# Designing a minibinder against Tribonema minus profilin

The target was profilin from Tribonema minus: MSWDAYISTQLTASGVICQAAILGKADMQIYAQEGGFALYPSYQANVTKEDGTEGVETIDEVSEMLAFFTSGGTKMPKFGIRMNQVKYQLLKQAEGPLLYLKCSTGGACVAATNALVIVGIYKGAGNEAQTMQVHCNATVEALADYLRQSGW

The starting design was a 72-residue minibinder: GPPPPRFGGRRFLTEETLRKNLERQGVDAEELYRIVREMIREMRYRPKDPAMEEFLKELLELLKEIVEEEEQ

Modelled complex:
Amino acid sequence: MSWDAYISTQLTASGVICQAAILGKADMQIYAQEGGFALYPSYQANVTKEDGTEGVETIDEVSEMLAFFTSGGTKMPKFGIRMNQVKYQLLKQAEGPLLYLKCSTGGACVAATNALVIVGIYKGAGNEAQTMQVHCNATVEALADYLRQSGW
Amino acid sequence: GPPPPRFGGRRFLTEETLRKNLERQGVDAEELYRIVREMIREMRYRPKDPAMEEFLKELLELLKEIVEEEEQ
């Protein structure tokens, strides 16, 4: 049994979650992914800077997410939560940390366990997006709960 | 990476996990049940998508259980 089997059977099997990953929390290394999920350590994006001005900054998704999870969910990424070069709006943060996320084309759920970070991403709009978000959130949470109980 | 635990192929999404999730999101289970039921009906008029159809039916069964428990 491999981490890939967890993704294919528990996260992407329904076709709702189209990108998924299981990462090591300590280093944000990808143990398994589907759909082309990646964290990008260097790219430029237009952002609102700390002084309120607009400008270009270099984004390091790996370092920002690593800092976020190693802080227990308190050190927020400087220029928003970003994965696969997509910026997400935080809908809710709960214990774990657990993140419910939305973007213009879909959404995501990210859940931390003791040793892992589990990511599910969907794409959709309208009434379908609400149902997809509920499924994505519940599915990622269920896998995280199981892996926590299994010692991860 | 390190080897994962074995899990025997069972599905981890459950009524309990879904109920917790709906409470966190502030989503009414009965309202979502009606939406999903209508989406399943509408699939008869769309290109076939077996994975989406199975997802919606599974979600509908979990929602039905939650709604029926709330009526007791």

All structures and outcomes here came from model predictions rather than experiments.

## The N-terminal loop and the helices

With F7M, recognition of the target was predicted to continue unaltered. The binder's loop residue Phe7 had rested against target Met1, Tyr6 and Tyr146, whereas methionine reached Ala5 and Tyr6. The ring seemed dispensable, and the starting design remained the incumbent, the best design so far.

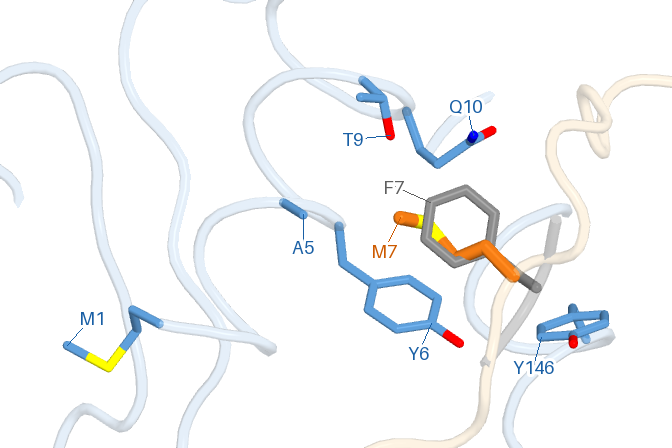
F7M near target Met1, Tyr6 and Tyr146, with the old side chain gray, the new one orange and target residues blue. Here and below, any dashes link polar atoms that lie close in one sampled model; the description keeps to bonds found in a majority of the models.

The F55Y mutant was thought to be about as able to bind as the incumbent. In the binder's third helix, Phe55 had touched target Ser14, Val16, Thr131 and His135. Tyrosine kept all but Thr131, and its hydroxyl found no hydrogen-bond partner on the target.

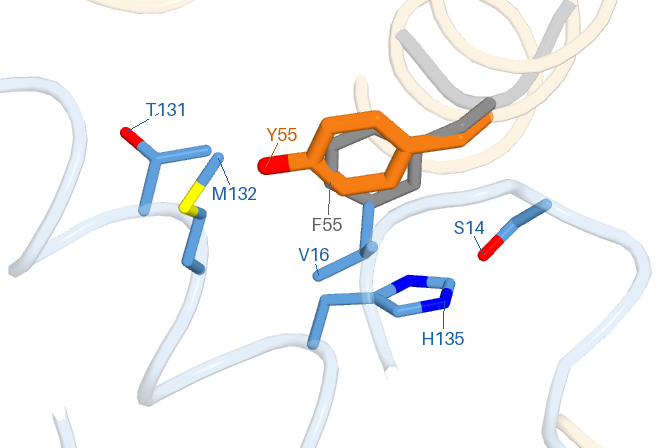
F55Y beside target Ser14, Val16, Thr131 and His135.

L32M, in the second helix, left predicted affinity essentially unchanged. Binder Leu32 had met target Val134, and the longer methionine also reached Gln130 and Thr131. The wider contact brought no clear benefit, so leucine stayed.

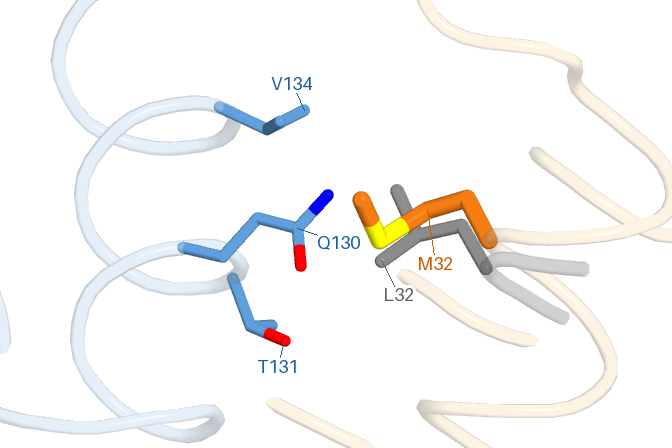
L32M beside target Gln130, Thr131 and Val134.

Here R46H kept modelled binding steady. The binder's loop residue Arg46 had formed a salt bridge with target Glu128, while the shorter, mostly neutral histidine made no lasting contact. That charge pair apparently contributed little.

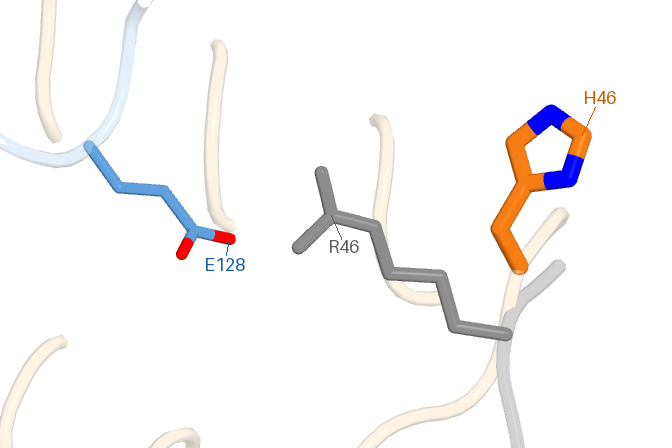
R46H near target Glu128.

Given L13Q, the mutant was expected to fall short of the incumbent. Leu13, in the loop before the binder's first helix, had lain against target Ala138. With glutamine the binder could not be placed reliably, so its new contacts were unknown. A polar amide probably suited alanine's nonpolar surface poorly, and leucine was retained.

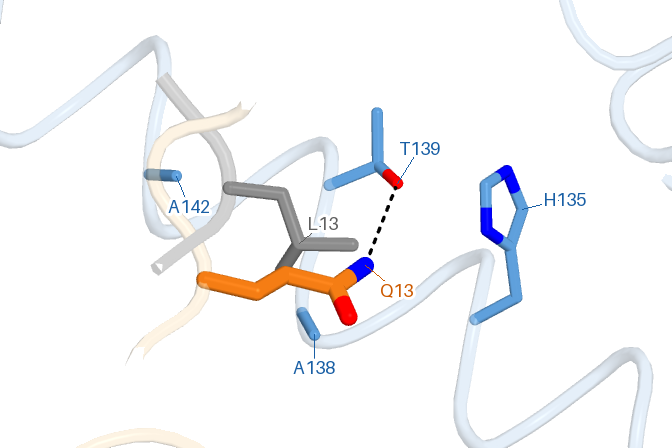
L13Q near target His135, Ala138, Thr139 and Ala142.

The binder bearing F55M was predicted to engage the target far more tightly than the incumbent did. Methionine kept the ring's contacts with target Val16, Thr131 and His135, and exchanged Ser14 for Met132. Nearby, binder Met52 reached target Met132, while binder Glu58 hydrogen-bonded to target His135 and binder Leu59 leaned against it. A flexible chain plausibly let the third helix settle in a way that neither phenylalanine's nor tyrosine's rigid ring allowed. This mutant became the incumbent.

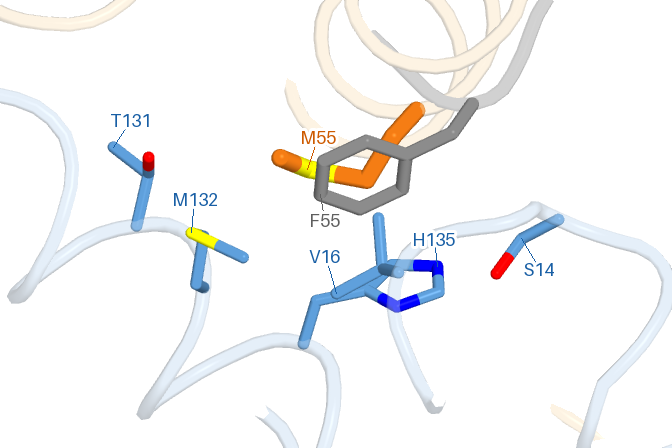
F55M among target Ser14, Val16, Thr131, Met132 and His135.

## The first helix and its adjoining loop

When N21Q was added, predicted recognition stayed about level. Binder Asn21 had hydrogen-bonded to target Tyr100 and touched Asn137 and Ala138. Glutamine preserved these contacts and added a hydrogen bond to Glu141, which also gained a salt bridge from binder Lys20. However, binder Arg10 and Phe12 lost backbone hydrogen bonds to target Gln10, perhaps offsetting the gains. The swap was not kept.

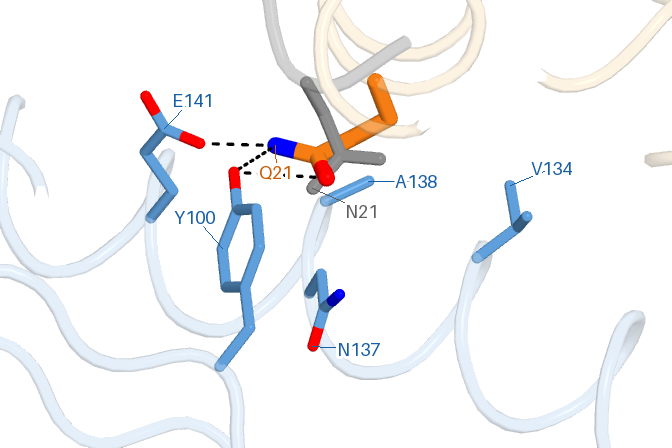
N21Q near target Tyr100, Asn137, Ala138 and Glu141.

The N21V mutant was thought to be far better able to bind. Valine gave up the hydrogen bond to target Tyr100 but nestled against that residue, Val134, Asn137 and Ala138. The site apparently preferred a compact nonpolar group to either amide, which would be costly to strip of water. Binder Lys20 again paired with target Glu141, though that had not been enough with glutamine. Binder Met55 lost touch with target Thr131 and Met132, suggesting that those contacts were not essential. The incumbent now carried F55M+N21V.

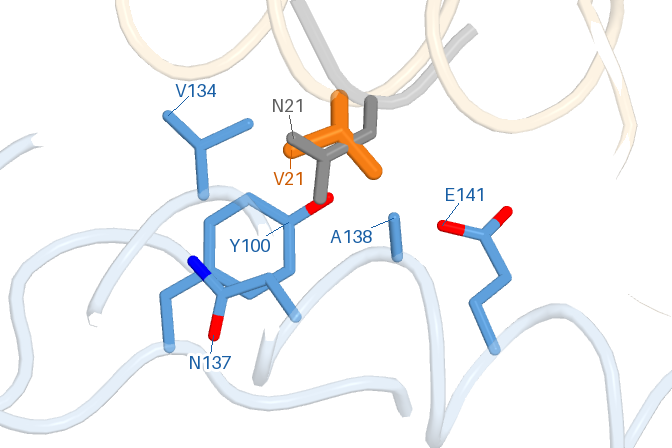
N21V among target Tyr100, Val134, Asn137 and Ala138.

L18A made no real difference to computed affinity. Binder Leu18 had only grazed target Val134 and Ala138, and alanine just brushed Ala138. There was evidently little contact to lose, and the incumbent stood.

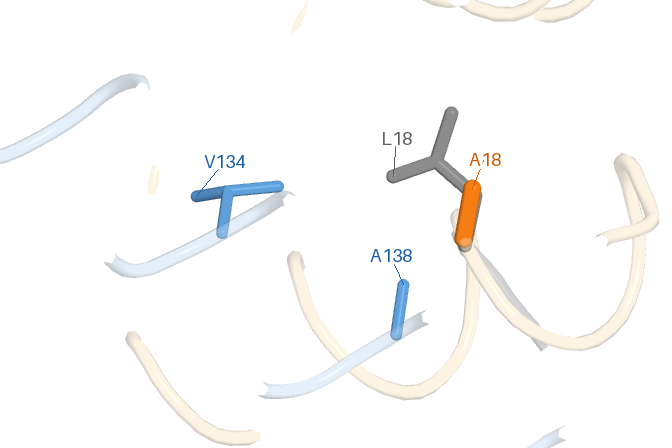
L18A near target Val134 and Ala138.

Here V27I held predicted binding steady. In the loop after the binder's first helix, valine and isoleucine both rested against target Gln130. The extra carbon found no new partner, and valine stayed.

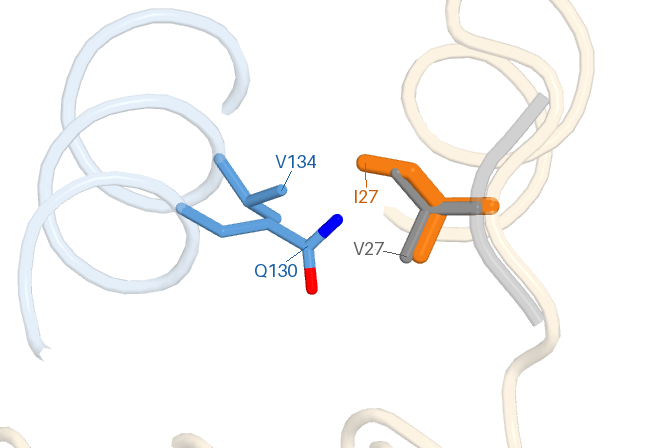
V27I near target Gln130 and Val134.

## The third helix and the target's strands

Given E54L, the mutant was expected roughly to equal the incumbent. Neither glutamate nor leucine at this position in the binder's third helix made a persistent contact with the target. Trading charge for a nonpolar group therefore offered the interface nothing obvious.

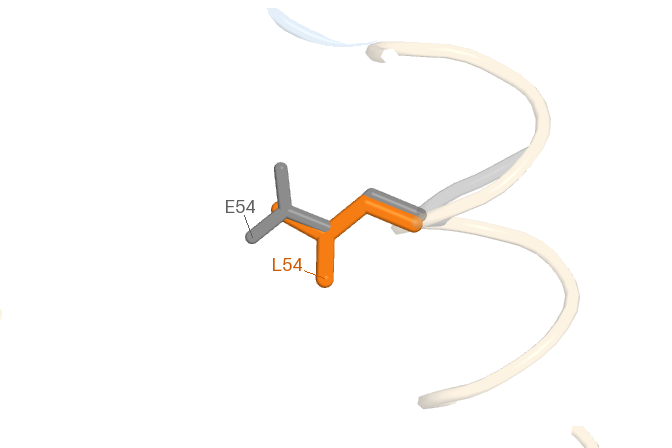
E54L, with no target residue close enough to be drawn.

The binder bearing R24Y was predicted to engage the target less tightly than the incumbent did. From the binder's first helix, Arg24 had stretched across target strand residues Lys92, Ala94 and Tyr100, hydrogen-bonding to Tyr100 and forming a salt bridge with Glu141. Tyrosine covered the same surface plus Leu98, but made neither polar link. Binder Val21 also lost contact with target Val134. Aromatic bulk apparently could not replace arginine's charge and hydrogen bonding, so Arg24 remained.

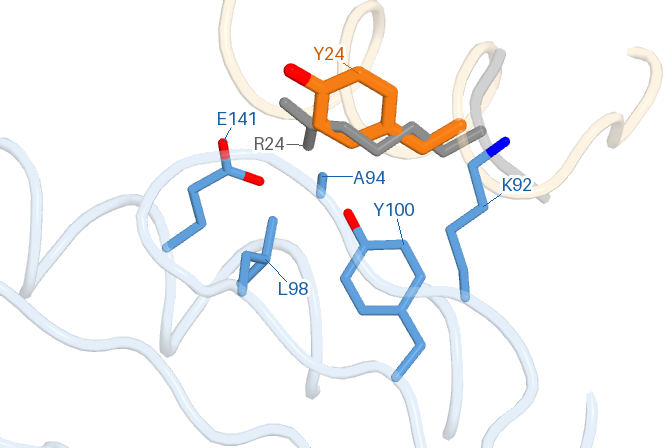
R24Y near target Lys92, Ala94, Leu98, Tyr100 and Glu141.

## The N-terminal loop and the start of the third helix

With F7Y, recognition was predicted to remain much the same. Binder Phe7 by then touched target Met1, Tyr6, Gln10 and Tyr146. Tyrosine lost Gln10 but gained a hydrogen bond to Thr9. Together with the earlier methionine mutant, this suggested a position tolerant of several large side chains.

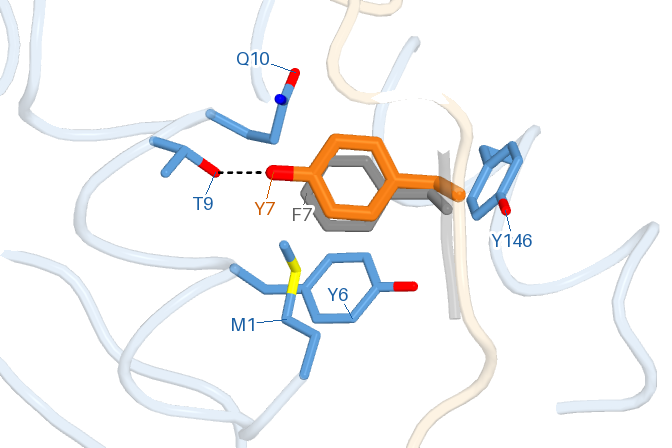
F7Y near target Met1, Tyr6, Thr9, Gln10 and Tyr146.

The F12I mutant was thought to be about as able to bind as the incumbent. Like binder Phe12, isoleucine sat against target Gln10, Ala142, Leu143 and Tyr146. This largely hydrophobic patch seemed to accept a branched chain as readily as a ring.

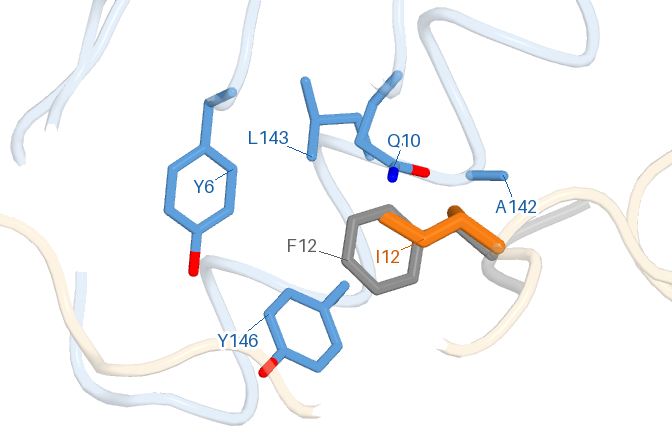
F12I among target Gln10, Ala142, Leu143 and Tyr146.

R6I left modelled affinity about where it was. Binder residue 6 hydrogen-bonded to target Tyr146 through its backbone, whether it was arginine or isoleucine. That likely explained why such different side chains were interchangeable.

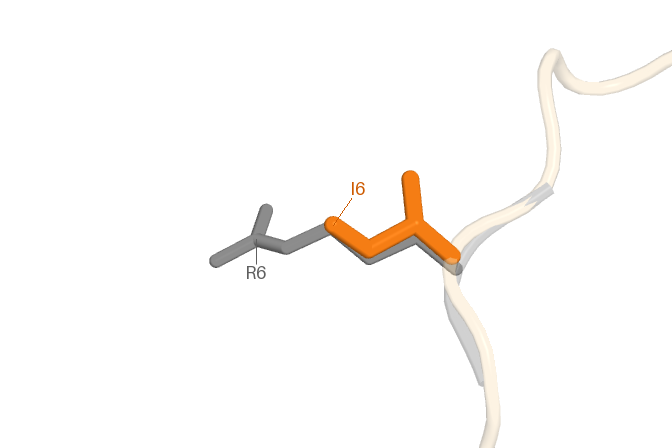
R6I, with no target residue close enough to be drawn.

Here R10K kept predicted binding level. Binder Arg10 only skimmed target Gln10, and so did lysine. The swap preserved both the positive charge and the marginal contact.

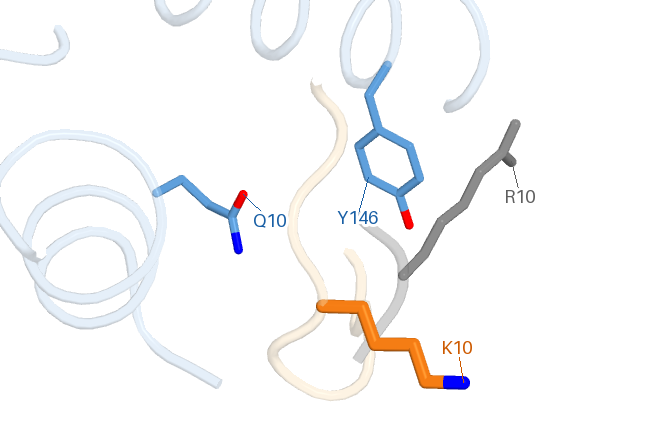
R10K near target Gln10 and Tyr146.

Given M52I, the mutant was expected to match the incumbent. In the binder's third helix, Met52 had touched target Val16. Isoleucine met neighboring Gly15 instead, while binder Met55 regained target Met132. The contacts shifted without evident profit, and the swap was not kept.

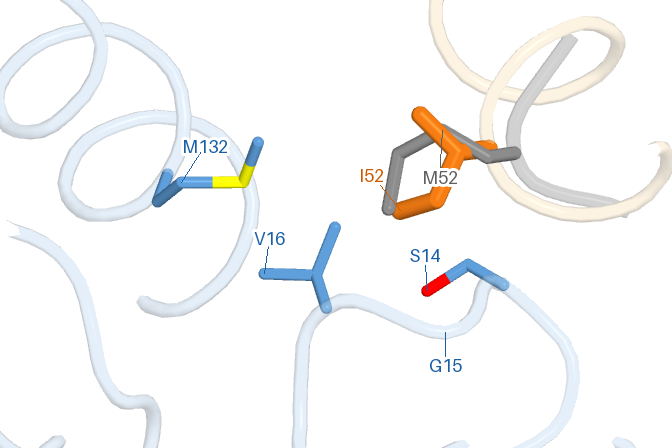
M52I near target Ser14, Gly15, Val16 and Met132.

## The whole interface

The best design carried F55M+N21V and was predicted to bind far better than the start, with a confidently modelled interface.

Its sequence was: GPPPPRFGGRRFLTEETLRKVLERQGVDAEELYRIVREMIREMRYRPKDPAMEEMLKELLELLKEIVEEEEQ

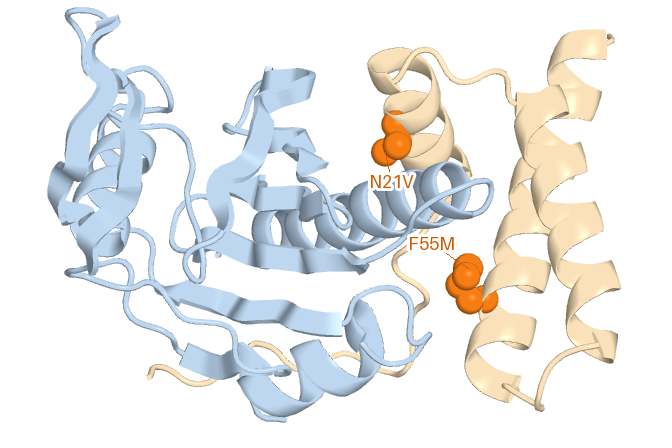
The final complex, with the target pale blue, the binder pale orange and the side chains that differ from the start as orange spheres.

The predictions favored a compact nonpolar side chain at binder position 21, against target Tyr100, Val134, Asn137 and Ala138, and a flexible methionine at position 55, beside target Ser14, Val16 and His135. They also favored keeping hydrophobic Leu13 over target Ala138, and positively charged Arg24 within reach of target Tyr100 and Glu141.

The binder's N-terminal loop supplied another broad contact. Pro2, Pro4 and Pro5, never swapped, lay along an aromatic surface that included target Trp3, Tyr6 and Trp152. Binder positions 7 and 12 accepted the large, mostly nonpolar alternatives tried, and positions 6, 10, 18, 27, 32, 46, 52 and 54 each tolerated a swap without gain.

The choices to avoid, according to the predictions, were glutamine at binder position 13, tyrosine at 24, an amide at 21 and an aromatic ring at 55. Matching each side chain to its local surface appeared to matter more than simply adding contacts.